# Substitutions in a minibinder against an RNA polymerase sigma factor

The target was an RNA polymerase sigma factor from Leyella lascolaii, possibly a single domain of it.

Target sequence: MLGTLRKRLSGDALELFVREQTDNMFRFAFFRTGDRSTAEDIVQDTLLSVCRQGNRPTEPEKLKSYVFKALSNRCSDAVRKHNTTTEPLTFRMAETVEDKDGNERSAVEEYTRIERVLGEIPYEQAETIRMHIIDRLKFTEIADITETPVTTVKSRFKYGIENIKKRINTRKNN

Starting binder sequence: MKDFWLIVIPRILRIVALYRVLQETDDDDDDDDLDELAELQERYFKELAKRFLSSPAARRFLR

Folding the sequences together gives this model.
Amino acid sequence: MLGTLRKRLSGDALELFVREQTDNMFRFAFFRTGDRSTAEDIVQDTLLSVCRQGNRPTEPEKLKSYVFKALSNRCSDAVRKHNTTTEPLTFRMAETVEDKDGNERSAVEEYTRIERVLGEIPYEQAETIRMHIIDRLKFTEIADITETPVTTVKSRFKYGIENIKKRINTRKNN
Amino acid sequence: MKDFWLIVIPRILRIVALYRVLQETDDDDDDDDLDELAELQERYFKELAKRFLSSPAARRFLR
């Protein structure tokens, strides 16, 4: 599927971006929509839209922000229709990291806890944390994508981290 | 093992790495440096990824 998109792409900057970023785009969409097929469709539609944009940025940093902004908008539209999360990942992680007496079982429990906490804090804070930690976007890129001042992005990240700490810290008391 | 899992598993490990960093710095020190947090999270992620790739569980799925 994505191989056909790569053959349709022209220009070195866009072709290189697709090769380097398609996996990141898929993970971005999958974690937000909770469905593999939906995520693949969103990534394909985003890339097709970017290919058709004649005045798209050619500078790598601006191109990345441009593409991820389009991707984020499409994901938001899909999520608005459904309140979806990445439910199958917990089950599949247990199958991948099975060790009933080792630290690997602890990792499944830890993943489950922090995903729950991320669902409990303000959405903008959780989304900023996902973009920075999971999607590996810089604060300046997140600011461009969300059309938000970098200082606000950093504050959302800081408050989100504090909210997570308070919730997991409460559970650590013996 | 599907390509899907090879793409998704590193992202899961990044979130687990974040959880572990926050447990280590859970004293509510408000002067935490965001860059220091990110550096520590990346270190935890690299260690988790190394252990995962060498674990018996990972070898079960990679065979």

All structures and effects on binding were predicted computationally, and none was measured.

## L22→N/L37→F/F52→H

In the starting binder, L22 packed against target I161, I164 and K165, L37 against target F157 and I161, and F52 against target T96 and V97. The variant's predicted engagement with the target faded sharply, and it could not be placed reliably. Polar side chains at two largely nonpolar contacts may have been costly, as may the added bulk at position 37.

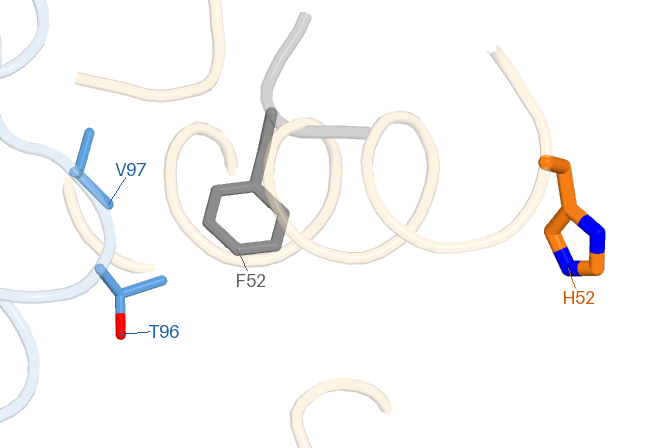
F52→H is overlaid on the earlier design's pose near target T96 and V97, with the old side chain gray, the new one orange and target residues blue. Throughout, dashed lines are the polar contacts of just the one model drawn; some don't hold up in repeat predictions, and the text doesn't count them.

## F4→M/R20→V/Q23→N

On the binder's first helix, F4 lay against target F30 and L89, R20 formed a salt bridge with target E110, and Q23 made a backbone hydrogen bond with target K172. Computationally, this design bound far less favorably than the incumbent, still the starting sequence. Its pose was uncertain. Valine cannot form the salt bridge, which was one possible cause among the three changes.

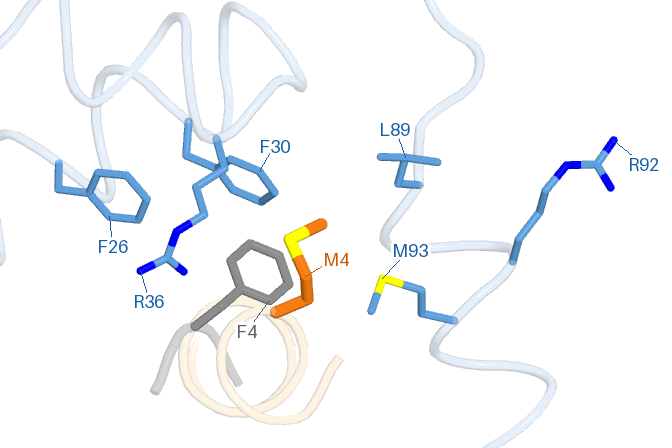
F4→M is shown with target F26, F30, L89 and M93.

## I7→V/L22→K/D26→L

Binder I7 contacted target F26 and R27, L22 sat on target I161, I164 and K165, and loop residue D26 grazed target N169. These substitutions severely undermined the predicted interaction, leaving no dependable pose. Lysine at position 22 may have brought an unwelcome charge to the isoleucines and target K165.

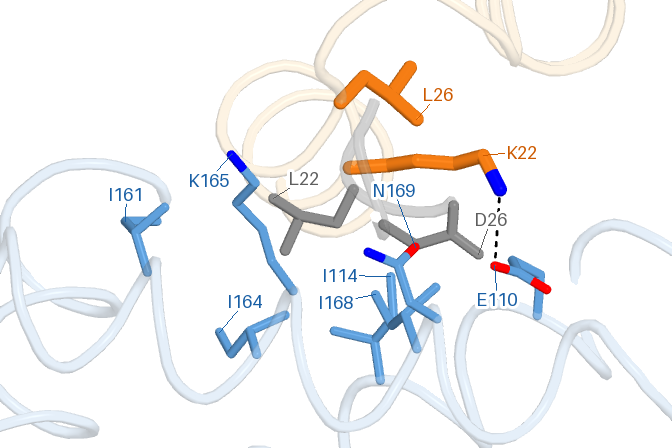
L22→K and D26→L are shown with target I161, I164, K165 and N169.

## Y19→K/D26→S

Binder Y19 packed against target E110, R113, I114 and I168 and hydrogen-bonded to R113, while D26 lay at the edge of the interface. The new sequence was predicted to bind about as tightly as the incumbent, which was retained.

In a shifted pose, K19 kept contact with target I114 and formed a salt bridge with E110, but lay near the like-charged R113. Binder S26 brushed target K165. Binder R11 gained a hydrogen bond to target Y111, while I12 lost target M93, so gains and losses may have offset each other.

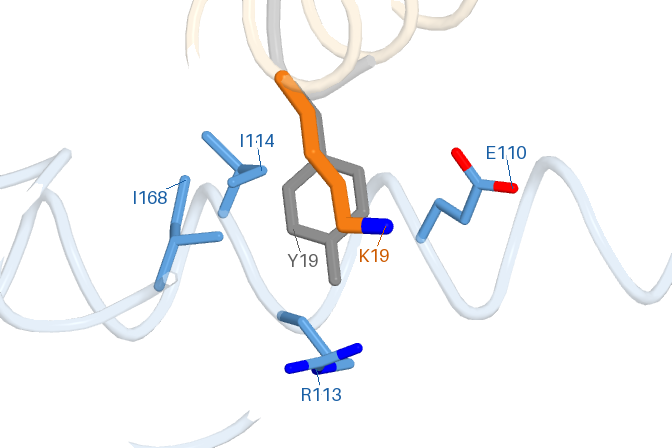
Y19→K is shown with target E110, R113, I114 and I168.

## L22→E/F61→R

Binder L22 covered target I161 and I164, and F61, on the third helix, rested on target T96. Predicted binding worsened greatly, and no trustworthy placement emerged. Both substitutions replaced hydrophobic side chains with charged ones, and any attraction between binder E22 and target K165 was apparently insufficient to compensate.

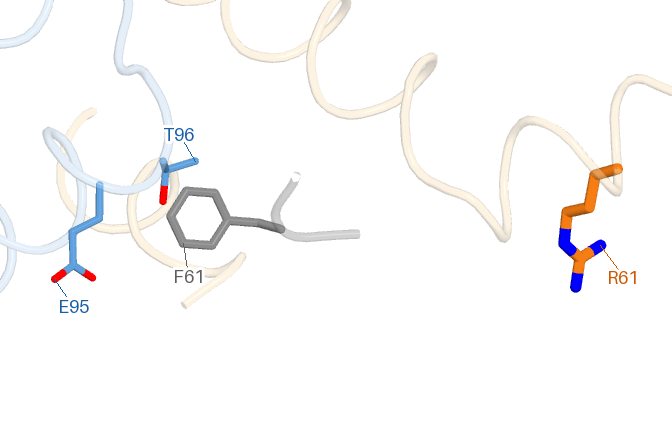
F61→R is superimposed on the earlier design's pose beside target E95 and T96.

## L22→Y/D32→N

This design paired a substitution at binder L22, on the target I161/I164 patch, with one at loop residue D32, which had no persistent target contact. Its modelled engagement fell steeply, and the binding mode was unresolved. Tyrosine may have been too large for the site, although an effect of the loop change could not be excluded.

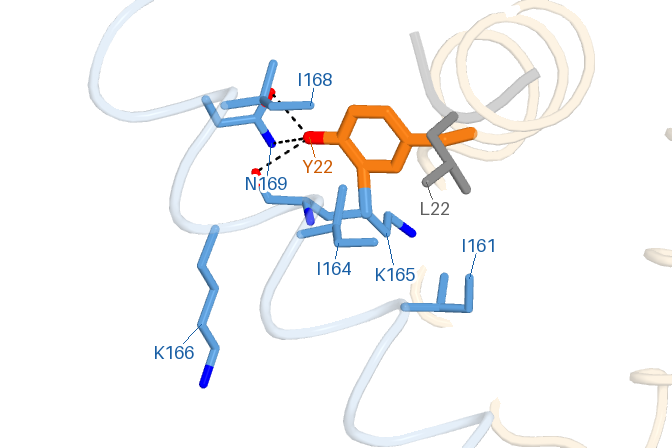
L22→Y is shown with target I161, I164, K165 and I168.

## I9→H/R14→L

Binder I9 only skimmed target T96, and R14 lay against the like-charged target R136. Computationally, the variant compared very unfavorably with the incumbent and lacked a reliable pose. The earlier contacts did not explain this, since removing a repulsion might have been expected to help.

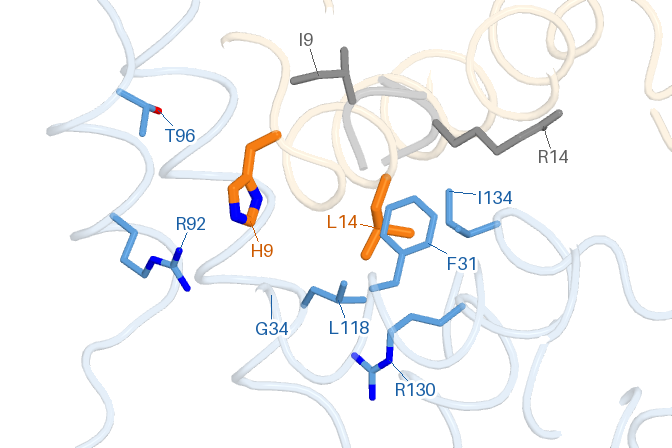
R14→L and I9→H are shown with target F31, R92, T96, R130 and I134.

## I15→W/L22→I/F52→D

Binder I15 sat among target Y111, I114, L118 and I134, L22 on target I161 and I164, and F52 on target T96 and V97. The predicted interaction was badly undermined, and the pose became doubtful. Tryptophan may have overfilled the site at position 15, while aspartate offered little nonpolar surface for target V97.

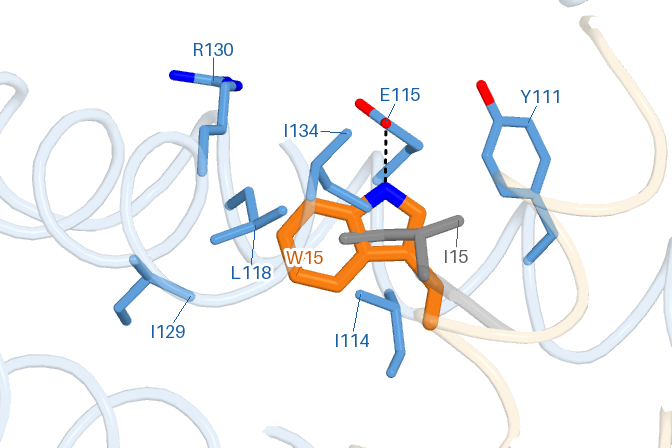
I15→W is shown with target Y111, I114, L118 and I134.

## L18→S/F52→W

Binder L18 packed against target I114 and I133, and F52 against target T96 and V97. This sequence was predicted to bind much more loosely, with no well-defined position on the target. Small, polar serine plausibly left the two isoleucines uncovered, but its effect was not separated from that of the tryptophan.

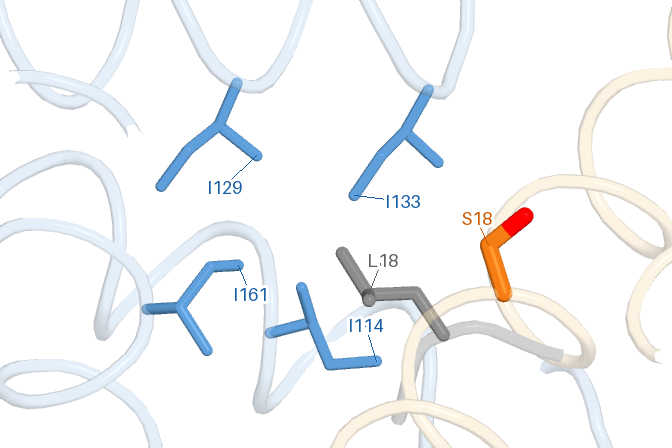
L18→S is shown with target I114, I129, I133 and I161.

## I12→E/L18→K/D32→G

Binder I12 touched target L89, M93 and Y111, L18 touched target I114 and I133, and D32 made no lasting contact. Computed binding worsened drastically, and the complex could not be modelled with confidence. Two charges on the hydrophobic face of the first helix would probably have been costly to bury.

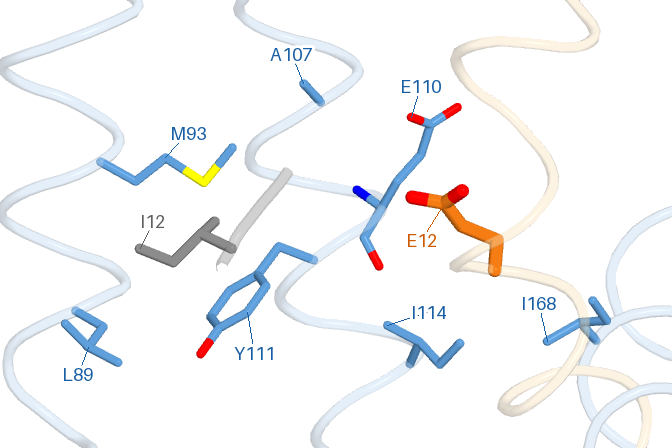
I12→E is laid onto the earlier design's pose near target L89, M93 and Y111.

## L18→Y/R20→H/S55→T

Binder L18 lay on target I114 and I133, R20 paired with target E110, and loop residue S55 had no stable contact. Predicted engagement faded markedly, and the placement was unreliable. A bulkier ring at position 18 and loss of the arginine salt bridge were both plausible causes.

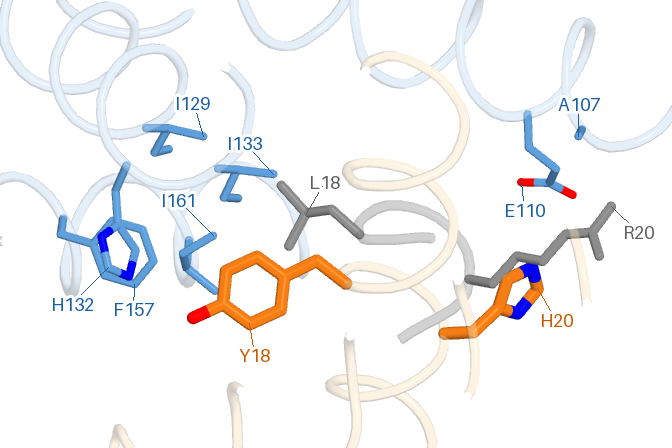
L18→Y and R20→H are shown with target E110, I129, I133 and F157.

## Q23→R/L37→E/F52→M

Binder Q23 made a backbone hydrogen bond with target K172, L37 packed against target F157 and I161, and F52 against target T96 and V97. Computationally, this design bound less favorably than the incumbent, and its pose was uncertain. Glutamate probably suited the hydrophobic patch poorly, and arginine may have been repelled by target K172.

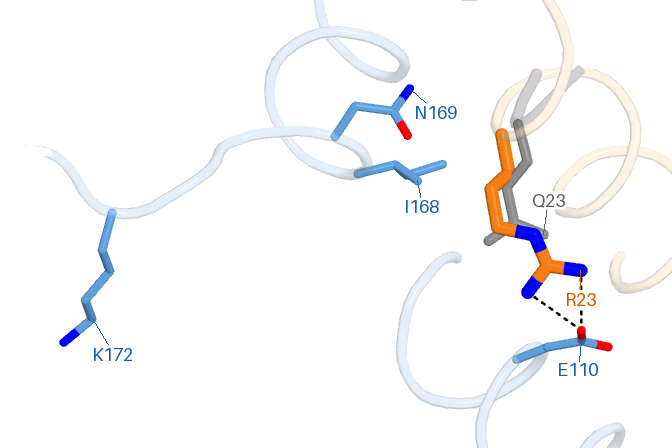
Q23→R is shown with target I168, N169 and K172.

## F4→A/R14→I

Binder F4 covered target F30 and L89, and R14 lay beside target R136. The substitutions greatly weakened the modelled interaction, and no convincing pose remained. Alanine probably gave up useful packing. This was also the second design to fare badly with a hydrophobic residue in place of R14, though neither isolated that change.

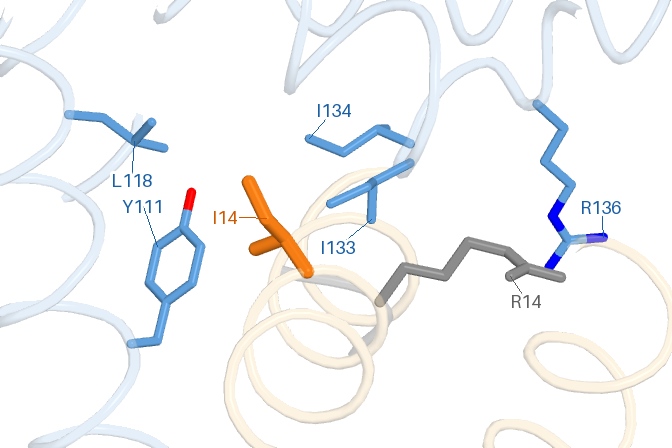
R14→I is shown with target I133, I134 and R136.

## I15→L/V16→I

Binder I15 contacted target Y111, I114, L118 and I134, and V16 contacted Y111. The sequence containing both substitutions was predicted to bind more tightly and became the incumbent.

Binder L15 kept target Y111, L118 and I134 and exchanged I114 for E115, while the longer I16 also reached target A107. Binder Q23 gained a hydrogen bond to target N169, and Y19 lost its bond to target R113. Modest reshaping of two aliphatic side chains may have improved the fit around target Y111.

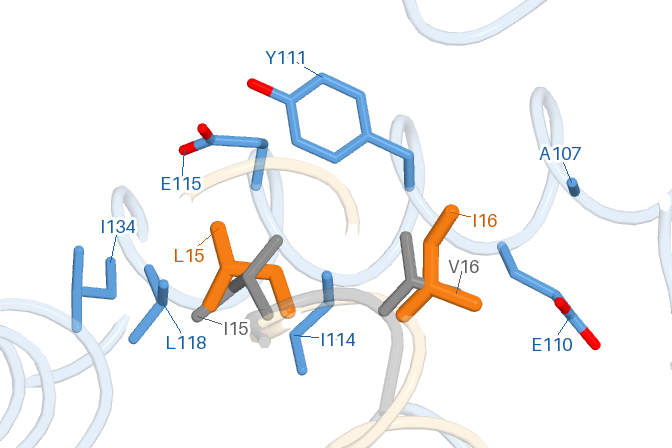
I15→L and V16→I are shown with target A107, Y111, E115, L118 and I134.

## L18→F/F52→L/F61→L

In the new incumbent, L18 packed against target I114, F52 against target V97, and F61 against target M93 and T96. Predicted binding worsened substantially.

Binder F18 left target I114 for I129, I133, I161 and I164. Binder L52 touched target T96 and V97, and L61 kept only T96. Binder R11 lost its salt bridge with target E115 and approached the like-charged R27. The ring at position 18 may have displaced the helix despite finding new hydrophobic neighbors.

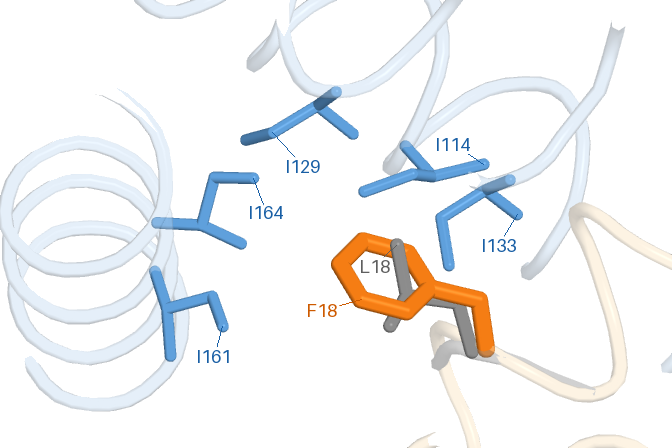
L18→F is shown with target I114, I129, I133, I161 and I164.

## F4→L/I12→V/D26→P

Binder F4 lay on target F30 and L89, I12 on target T90, M93, A94 and Y111, and D26 just reached target K165. Predicted engagement intensified, and this design replaced the incumbent.

Binder L4 kept its partners and added target R36, V12 retained those of isoleucine, and the P26 backbone hydrogen-bonded to target K165. Binder R20 and R51 gained a hydrogen bond and a salt bridge, respectively, with target E98. Slightly smaller hydrophobic residues may have seated the helix better, and proline may have stiffened the loop.

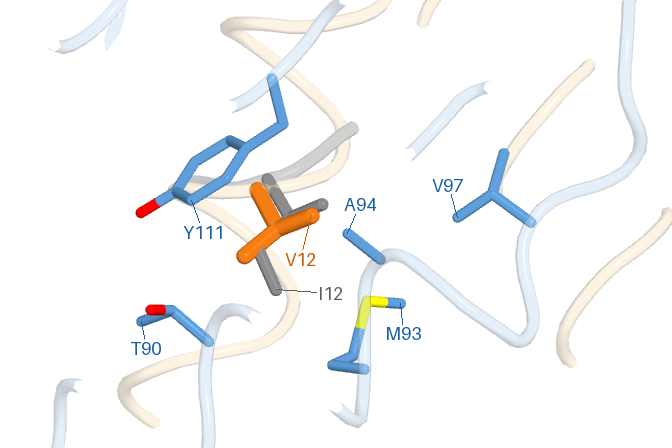
I12→V is shown with target T90, M93, A94 and Y111.

## R11→I/D35→E/A57→E

Binder R11 packed against target F31 and I134 and formed a salt bridge with E115. Binder D35 grazed target F139, and A57 rested on target T96. Computationally, the variant bound comparably to the incumbent and was not adopted.

Binder I11 lost the salt bridge but packed against target R27, F31 and I134. Binder E35 made no steady contact, and E57 only brushed target T96. Nonpolar packing at position 11 may have made up for the missing charge pair.

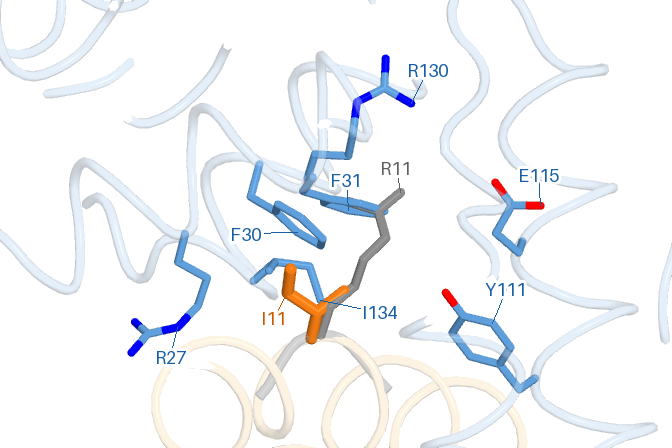
R11→I is shown with target R27, F31, E115 and I134.

## I9→A/F52→W/F61→L

Binder I9, F52 and F61 all contacted target M93, and F61 also touched target R92 and T96. These substitutions reinforced the predicted interaction and were carried forward.

Binder A9 and L61 stayed on target M93. Binder W52 spanned target M93, T96 and V97 and hydrogen-bonded to T96, while L48 gained contact with V97. The indole offered a broad surface and a hydrogen-bond donor, perhaps accommodated by the smaller residues at 9 and 61. F52→W and F61→L had each appeared in a poorly performing design that also altered L18, suggesting that position 18 or the surrounding sequence mattered.

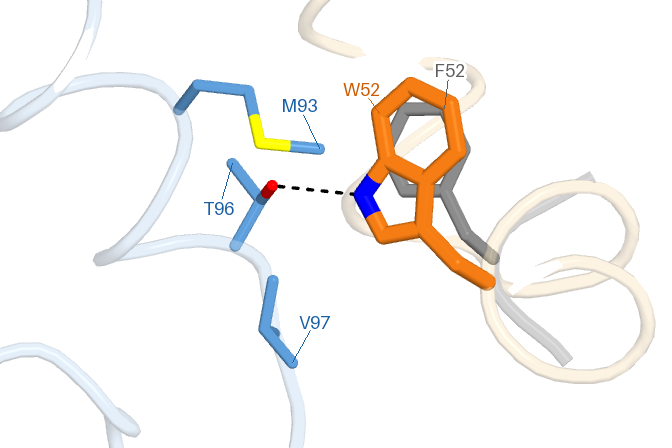
F52→W is shown with target M93, T96 and V97.

## V8→T/I16→T

Binder V8 packed against target F31, L89, T90 and M93, and I16 against target V97, A107 and Y111. The sequence with both threonines was predicted to bind more loosely than the incumbent.

Binder T8 kept only target T90, and T16 made glancing contact with target E110 and Y111. The hydroxyl groups probably suited these nonpolar sites poorly, and new hydrogen bonds from binder R11 to target F31 and Y111 did not compensate.

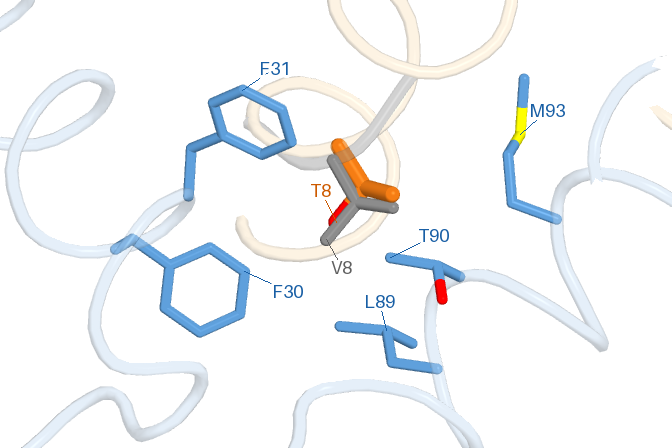
V8→T is shown with target F30, F31, L89, T90 and M93.

## Final design

The best design carried F4→L/I9→A/I12→V/I15→L/V16→I/D26→P/F52→W/F61→L. It was predicted to bind far better than the starting sequence, with a confidently modelled interface.

Final binder sequence: MKDLWLIVAPRVLRLIALYRVLQETPDDDDDDDLDELAELQERYFKELAKRWLSSPAARRLLR

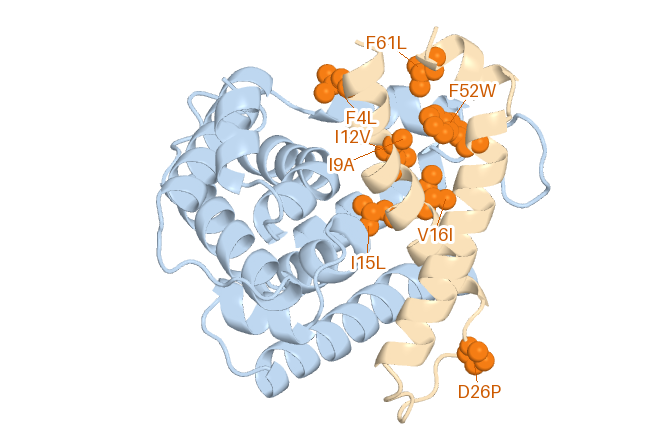
The final complex is shown with the target pale blue, the binder pale orange and side chains that differ from the start as orange spheres.

## What the predictions favored

The predictions favored an aliphatic face along the binder's first helix, although combined substitutions left individual contributions uncertain. Binder L4, V8 and V12 covered the target surface around F30, F31, L89 and M93, while L15 and I16 flanked target Y111. Leucine was preferred at position 18, against target I114 and I133, and at 22, against target I161 and I164. Every design altering either fared much worse, even with hydrophobic replacements.

On the second helix, the favored design used L37 against target F157 and I161, and W52 against target M93, T96 and V97, accompanied by A9 and L61 on the other helices. Designs that replaced R14 or R20, the latter paired with target E110, did poorly. Positions 11 and 19 were more permissive, accepting isoleucine and lysine in designs of comparable predicted strength.

The predictions argued against polar or charged side chains on the hydrophobic face, alanine at position 4, and aromatic rings at 15, 18 or 22. They favored small adjustments of aliphatic shape, with added aromatic bulk reserved for position 52.